The target was a lipocalin-like domain-containing protein from Riemerella anatipestifer. Its site lay mainly on strands and loops, combining aromatic and aliphatic side chains with several polar and charged ones.

Target sequence: MKKALLFFALSLATLGTFTSCSRDDDSTTVASNRYNVTGNWSFSEYKSDGVWKSMSILKYYINLNADGTYTTNYLGVKDSGTYTYDGKDLVVTKSNAYDPTHIRIISMEGNSAQVELFDPKNPSDKIEFKLVK

Starting nanobody binder, numbered sequentially rather than by an antibody scheme: QVQLQESGGGLVQAGDSLRLSCAASGRLSSWMTMGWFRQAPGKEREFVAASGYRTDYADSVKGRFTISRNNAKNTVYLQMNSLKPEDTAVYYCVAALPGMPLSESDESDIDYWGQGTQVTVSS

A model of the two together, with the target as the first chain:
């Protein structure tokens, strides 16, 4: 009930992108500040109290597939689902959770990225990670 | 900087209940795992309970202790029922990165420690 209505609204928005039109819409959404987000990303560091700390011993990952699916073991629980990417933010929808996870890409250079997980209803409530692929 | 402050400790009789609270000050993300460790006299600190993506308990307290969290207040609680003399310890509130398996963590992997609150259970 709470998030189900939002999912339907998002689903209707994505219907407008069906490929009966090979228009510039798909081209323009690719054009600006798009990172290559696909790959098997390992969580290497997190930021705590202004200091970067290693987390690589936990062996957490998120694997982003080109078809818009993902797999992860984040939080020690293997999971999968779908994601969207708008050129700045990833929205990750877990198959067993009703709230999507929002990931903002702060920077990406080669096989390294700095991201933040945040709640769009309270964006100051965030946590920052470094990922490597 | 983030500070954790425990309250609710005290002296009780075996079989009694007690509720601990821990309030975080500063900017502690609700994504962080919060939990409890304890240290009995002459022993090392040991894991008690964690509240994060999943809830976890030490075997010695399962079924008797319940952890809960109010993210809006950055506060974690430990409801301790059916207390035993073996539960006598200083109880420490902790916070760590999301998904940290506190039950398997070294103390150095914990980002924040409270000052501790004494719980004494007399027989």
């Amino acid at each position: 009930m709470k998030k189900a209505l939002l999912f339907f609204a998002l689903s209707l928005a994505t219907l407008g992108t069906f490929t009966s039109c090979s228009r510039d819409d798909d081209s323009t959404t690719v054009a600006s500040n798009r990172y290559n987000v696909t790959g098997n990303w390992s969580f290497s560091e997190y930021k705590s109290d202004g200091v970067w700390k290693s987390m690589s011993i936990l062996k957490y990952y998120i694997n982003l597939n080109a078809d818009g699916t993902y797999t992860t073991n984040y939080l020690g629980v293997k999971d999968s689902g779908t994601y969207t990417y708008d050129g700045k933010d990833l929205v990750v929808t877990k198959s067993n959770a009703y709230d999507p996870t929002h990931i903002r890409i702060i920077s990406m250079e080669g096989n390294s990225a700095q991201v933040e997980l945040f709640d769009p209803k309270n964006p100051s409530d965030k946590i920052e990670f470094k990922l490597v692929k | 900087q983030v500070q954790l402050q425990e309250s609710g400790g005290g002296l009780v009789q075996a079989g009694d209940s007690l509720r601990l609270s821990c309030a975080a000050s500063g900017r502690l993300s609700s994504w962080m795992t919060m939990g409890w460790f304890r240290q009995a006299p002459g022993k090392e600190r040991e894991f008690v309970a964690a509240s994060g993506y999943r809830t976890d308990y030490a075997d010695s307290v399962k079924g008797r202790f319940t952890i809960s969290r109010n993210n809006a207040k950055n506060t974690v609680y430990l409801q301790m029922n059916s207390l035993k003399p073996e539960d006598t310890a200083v109880y420490y509130c902790v916070a760590a990165l999301p998904g940290m398996p506190l039950s398997e963590s070294d103390e150095s992997d914990i980002d924040y420690w409270g000052q501790g609150t004494q719980v004494t259970v007399s027989s």

All structures and binding outcomes described here were computed, not measured.

The first variant changed binder tryptophan 31 to methionine and leucine 97 to tryptophan. In CDR1, Trp31 had lain against target Leu117, Phe118 and Asp125 through Ile127; in CDR3, Leu97 had touched target Tyr46, Met55 and Leu58. Prediction placed the pair below the starting design, which remained the running best. No reliable pose emerged to implicate either replacement.

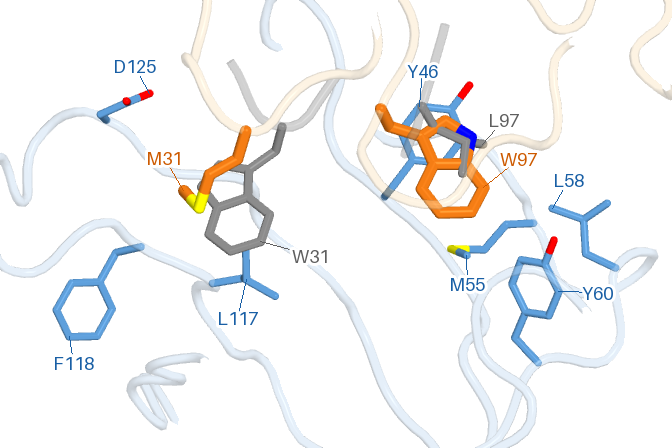
Tryptophan 31 to methionine and leucine 97 to tryptophan (old gray, new orange), with target Tyr46 and Leu117 in blue. Each close-up shows one of several predicted models, with close polar atoms joined by dashes; some don't hold up in repeat predictions, and the text doesn't count them.

Next, binder serine 29 went to aspartate and tyrosine 112 to alanine. Ser29 had hydrogen-bonded to target Asp125 and the Lys126 backbone, and Tyr112 to target Ser48 and the Asp49 backbone. As modeled, binding was greatly impaired. The pose was uncertain, but repulsion from Asp125 or loss of the tyrosine's bonds may have contributed.

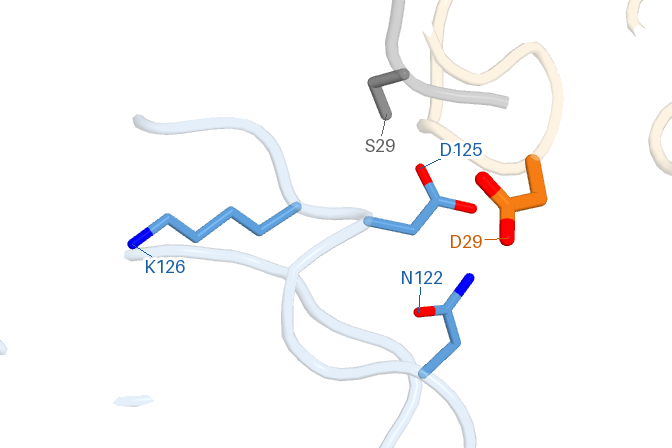
Serine 29 to aspartate, overlaid near target Asp125 and Lys126.

Binder tyrosine 53 to tryptophan was paired with tyrosine 112 to asparagine, altering the CDR2 contact with target Leu75 and Val77 and the CDR3 contact with Ser48 and Asp49. This variant was predicted to bind less readily. Its placement was too uncertain to reveal why.

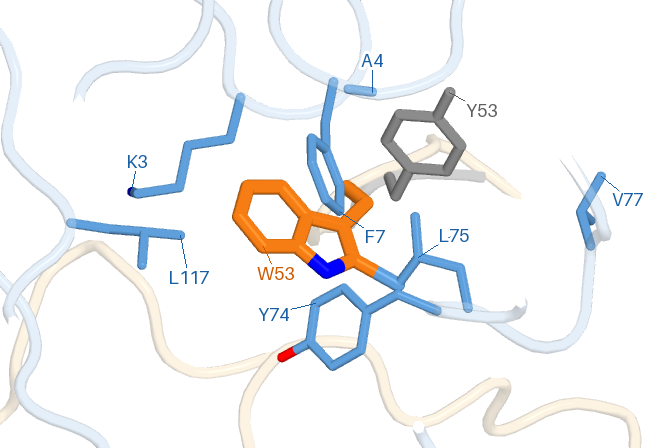
Tyrosine 53 to tryptophan, with target Leu75 and Val77.

Binder tyrosine 53 to histidine came with arginine 54 to glycine; the arginine had only grazed target Val77. Prediction placed them about level with the running best. His53 kept the Leu75 contact alone and Gly54 had no lasting partner, suggesting that Val77 contributed little.

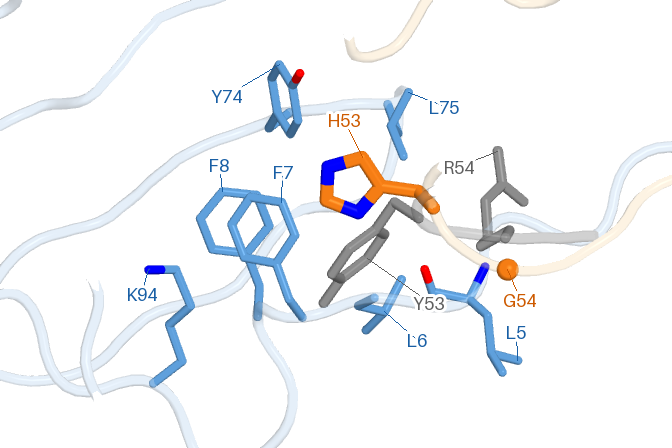
Tyrosine 53 to histidine and arginine 54 to glycine, with target Tyr74 and Leu75.

Binder tyrosine 53 to leucine made the side chain beside target Leu75 and Val77 aliphatic. Modeled binding was essentially unaffected. Leu53 still touched Leu75, while binder Trp31 lost target Phe118. An aromatic ring at position 53 seemed dispensable.

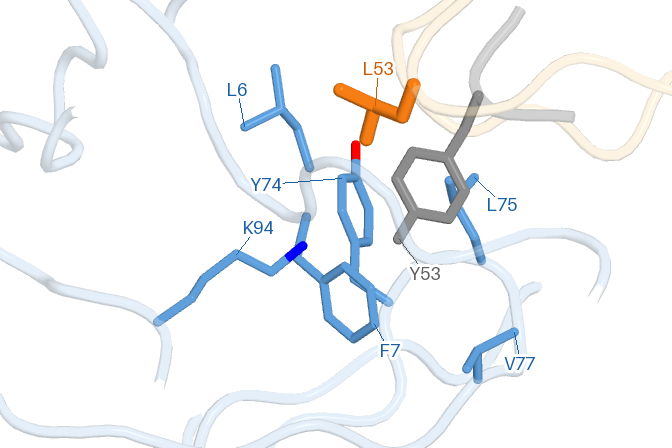
Tyrosine 53 to leucine, with target Leu75 and Val77.

In CDR3, glycine 99 went to methionine and aspartate 111 to leucine. The Gly99 backbone had hydrogen-bonded to target Tyr60, while Asp111 had bonded to target Tyr46 and Ser48 and formed a salt bridge with Lys53. The binder was predicted to bind far less readily. No dependable pose resulted; leucine's inability to make those polar bonds, or crowding by methionine, could have been responsible.

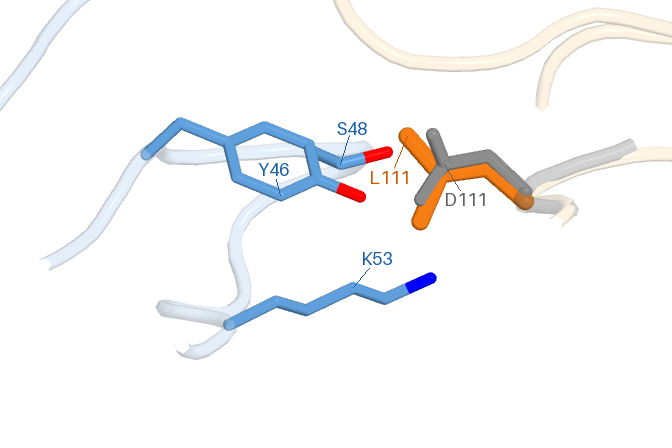
Aspartate 111 to leucine, overlaid near target Tyr46, Ser48 and Lys53.

In CDR1, tryptophan 31 to glutamine accompanied threonine 33 to valine. Trp31 had covered the target patch around Leu117 and bonded to the Asp125 backbone; Thr33 had no persistent contact. Prediction placed the pair above the running best, and both were retained. Gln31 touched target Pro100 and Ile127 and hydrogen-bonded to the Leu117 backbone, while Val33 stayed off the interface. Binder Pro98 gained a backbone bond to target Tyr60, and binder Ser29 traded its Lys126 bond for packing against Ile127. The loops may have settled better, though neither replacement was tested alone.

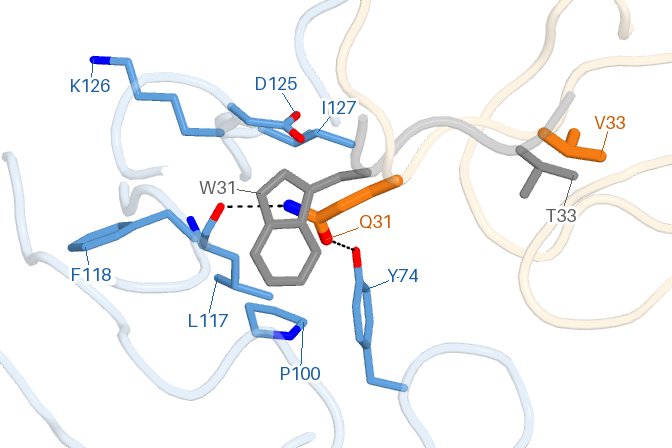
Tryptophan 31 to glutamine and threonine 33 to valine, with target Leu117 and Ile127.

Binder leucine 97 to alanine shortened the side chain facing target Tyr46, Met55 and Leu58, while methionine 100 to leucine altered a residue without a regular partner. Modeled binding was enhanced, and both were carried forward. Ala97 lay against Tyr46 and bonded to it through its backbone, and Leu100 brushed target Leu58 and Tyr60. Binder Val2 gained packing against target Asp49, although CDR1 lost some contacts. A smaller residue 97 plausibly let the backbone approach Tyr46, but its effect was not isolated.

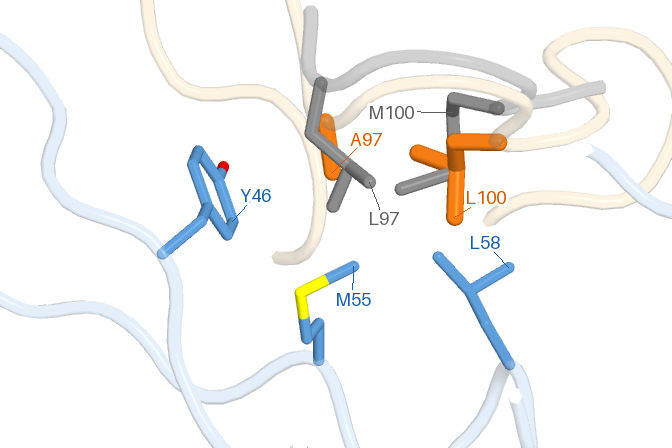
Leucine 97 to alanine and methionine 100 to leucine, with target Tyr46, Met55 and Leu58.

Binder leucine 28 to glycine removed a CDR1 side chain that scarcely reached target Asp125. The variant was expected to bind far less readily, and could not be placed reliably. So slight a contact did not explain this; leucine may have supported the loop's shape.

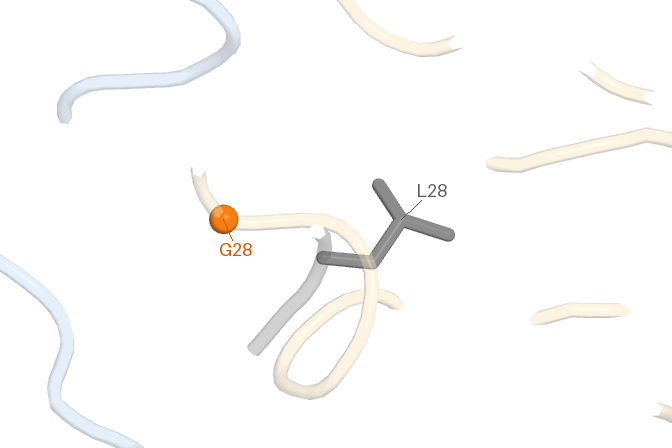
Leucine 28 to glycine in the binder.

Binder alanine 97 to glycine removed the methyl group beside target Tyr46. Prediction put it roughly level with the running best, which was kept. Gly97 only skimmed Tyr46, while binder Pro98 lost its Tyr60 bond but met target Phe129, perhaps in compensation.

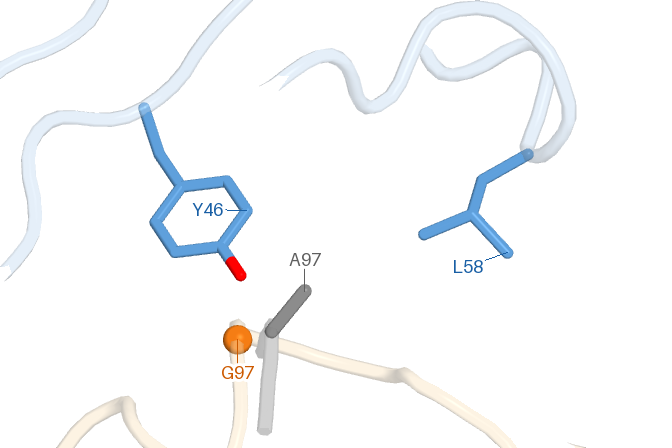
Alanine 97 to glycine, with target Tyr46 and Leu58.

Alanine 97 to glycine was then combined with binder tyrosine 53 to serine, trimming the side chains against target Tyr46, Leu75 and Val77. Modeled binding hardly changed. Ser53 still reached Leu75 and Gly97 kept the backbone bond to Tyr46, suggesting that neither position needed bulk.

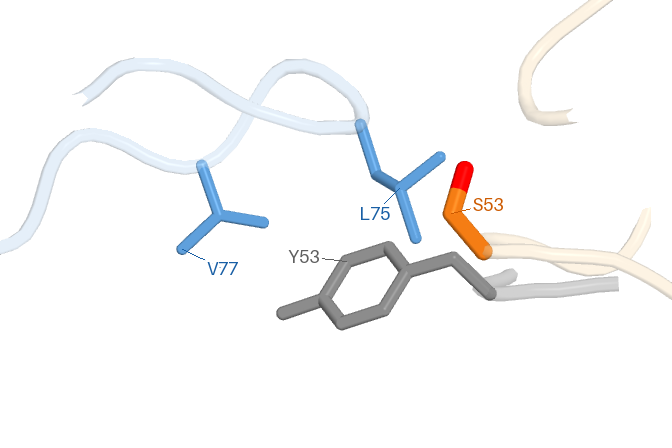
Tyrosine 53 to serine, with target Leu75 and Val77.

Binder serine 29 to aspartate and tyrosine 53 to phenylalanine altered the contacts with target Ile127 and with Leu75 and Val77, respectively. The variant was predicted to bind less readily, in a different pose. Asp29 now engaged target Tyr46, Ser48 and Lys53, and Phe53 lay against target Leu117 through Asp119 and Ile127. The added charge may have disfavored the original position near target Asp125.

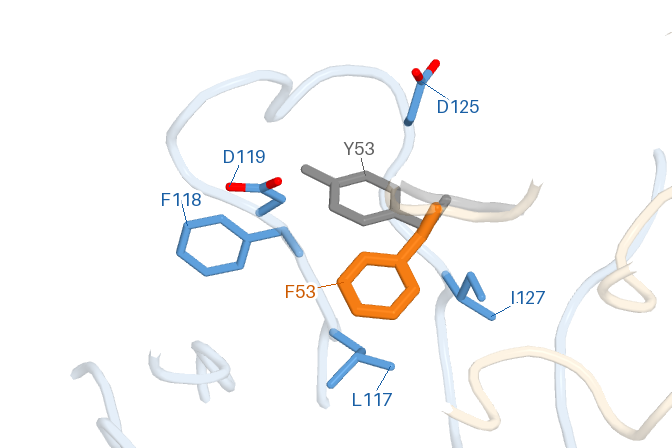
Tyrosine 53 to phenylalanine, overlaid near target Leu117, Phe118 and Ile127.

Serine 105 to alanine changed a CDR3 residue with no sustained target contact. Prediction placed it above the running best, and it was adopted. Ala105 made no stable contact either, but binder Gln31 gained packing against target Leu117 and Asp111 a hydrogen bond to target Ser48, while Val2 lost its Asp49 packing. The benefit was presumably indirect, through loop conformation.

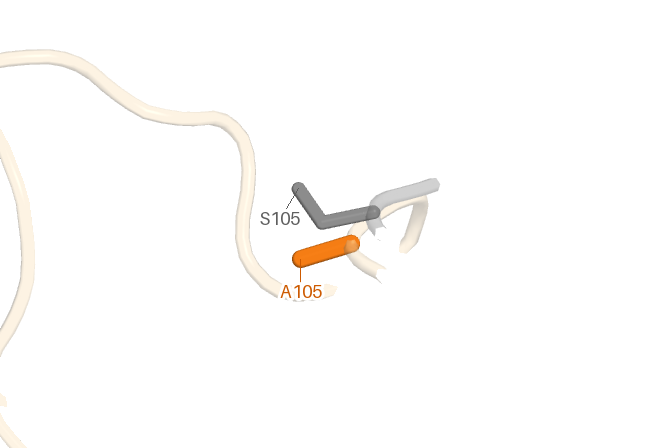
Serine 105 to alanine in the binder.

Serine 30 to asparagine enlarged a CDR1 residue that had bonded to target Asp125 through both backbone and side chain. Modeled binding was severely impaired. Asn30 touched Asp125 and kept a side-chain bond but lost the backbone one, and binder Gln31 left target Leu117. The longer side chain probably displaced the loop.

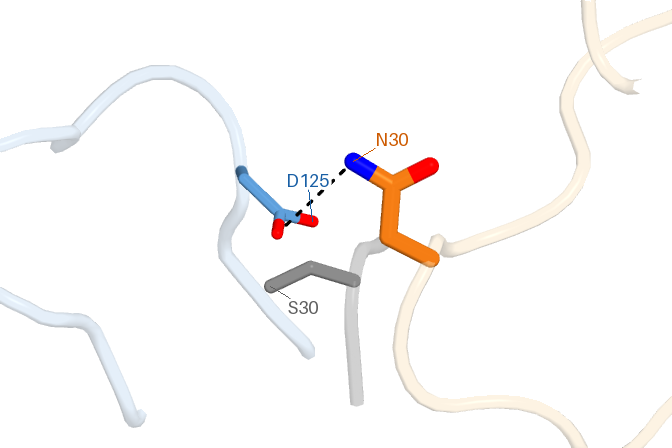
Serine 30 to asparagine, with target Asp125.

Binder alanine 97 to phenylalanine put a ring where a methyl had met target Tyr46. The variant was predicted to bind far less readily. Phe97 reached both Tyr46 and Leu58, but binder Gln31 and Asp111 lost packing against target Leu117 and Lys53, respectively, suggesting that bulk here disturbed the wider fit.

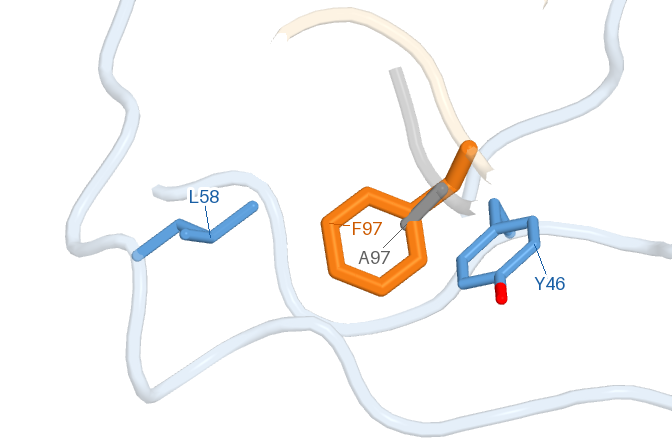
Alanine 97 to phenylalanine, with target Tyr46 and Leu58.

The best design overall carried Gln31, Val33, Ala97, Leu100 and Ala105. It was predicted to bind far better than the starting design, with a confidently modeled interface.

Final sequence: QVQLQESGGGLVQAGDSLRLSCAASGRLSSQMVMGWFRQAPGKEREFVAASGYRTDYADSVKGRFTISRNNAKNTVYLQMNSLKPEDTAVYYCVAAAPGLPLSEADESDIDYWGQGTQVTVSS

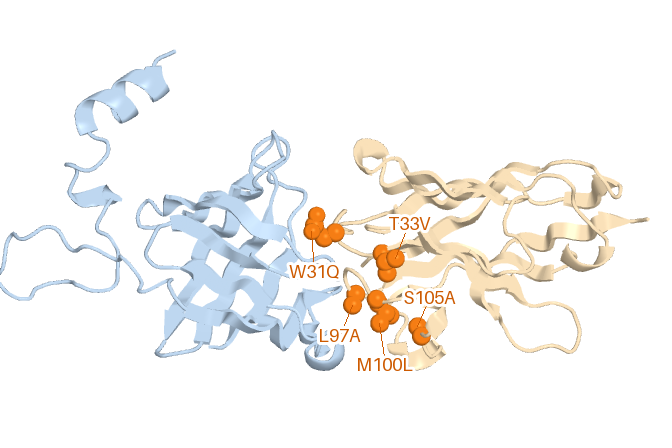
The final complex, with the target pale blue, the binder pale orange and replaced side chains as orange spheres.

The predictions favored an interface carried by CDR1 and CDR3. In CDR1, this meant a compact Ser30 bonded to target Asp125, a polar Gln31 bonded to target Tyr74 and resting against Leu117 and Ile127, and retention of Leu28. In CDR3, it meant a small residue 97 beside target Tyr46, Pro98 among the target's aromatic rings, backbone bonds from Pro98 and Gly99 to target Tyr60, and alanine at 105. Binder Asp111 supplied a carboxylate for target Lys53, and Tyr112 a hydrogen-bonding ring for Ser48 and Asp49, although both were replaced only in paired changes. Binder position 53 tolerated histidine, leucine or serine. The predictions disfavored glycine at 28, asparagine at 30, aromatic bulk at 97 and, less certainly, aspartate at 29.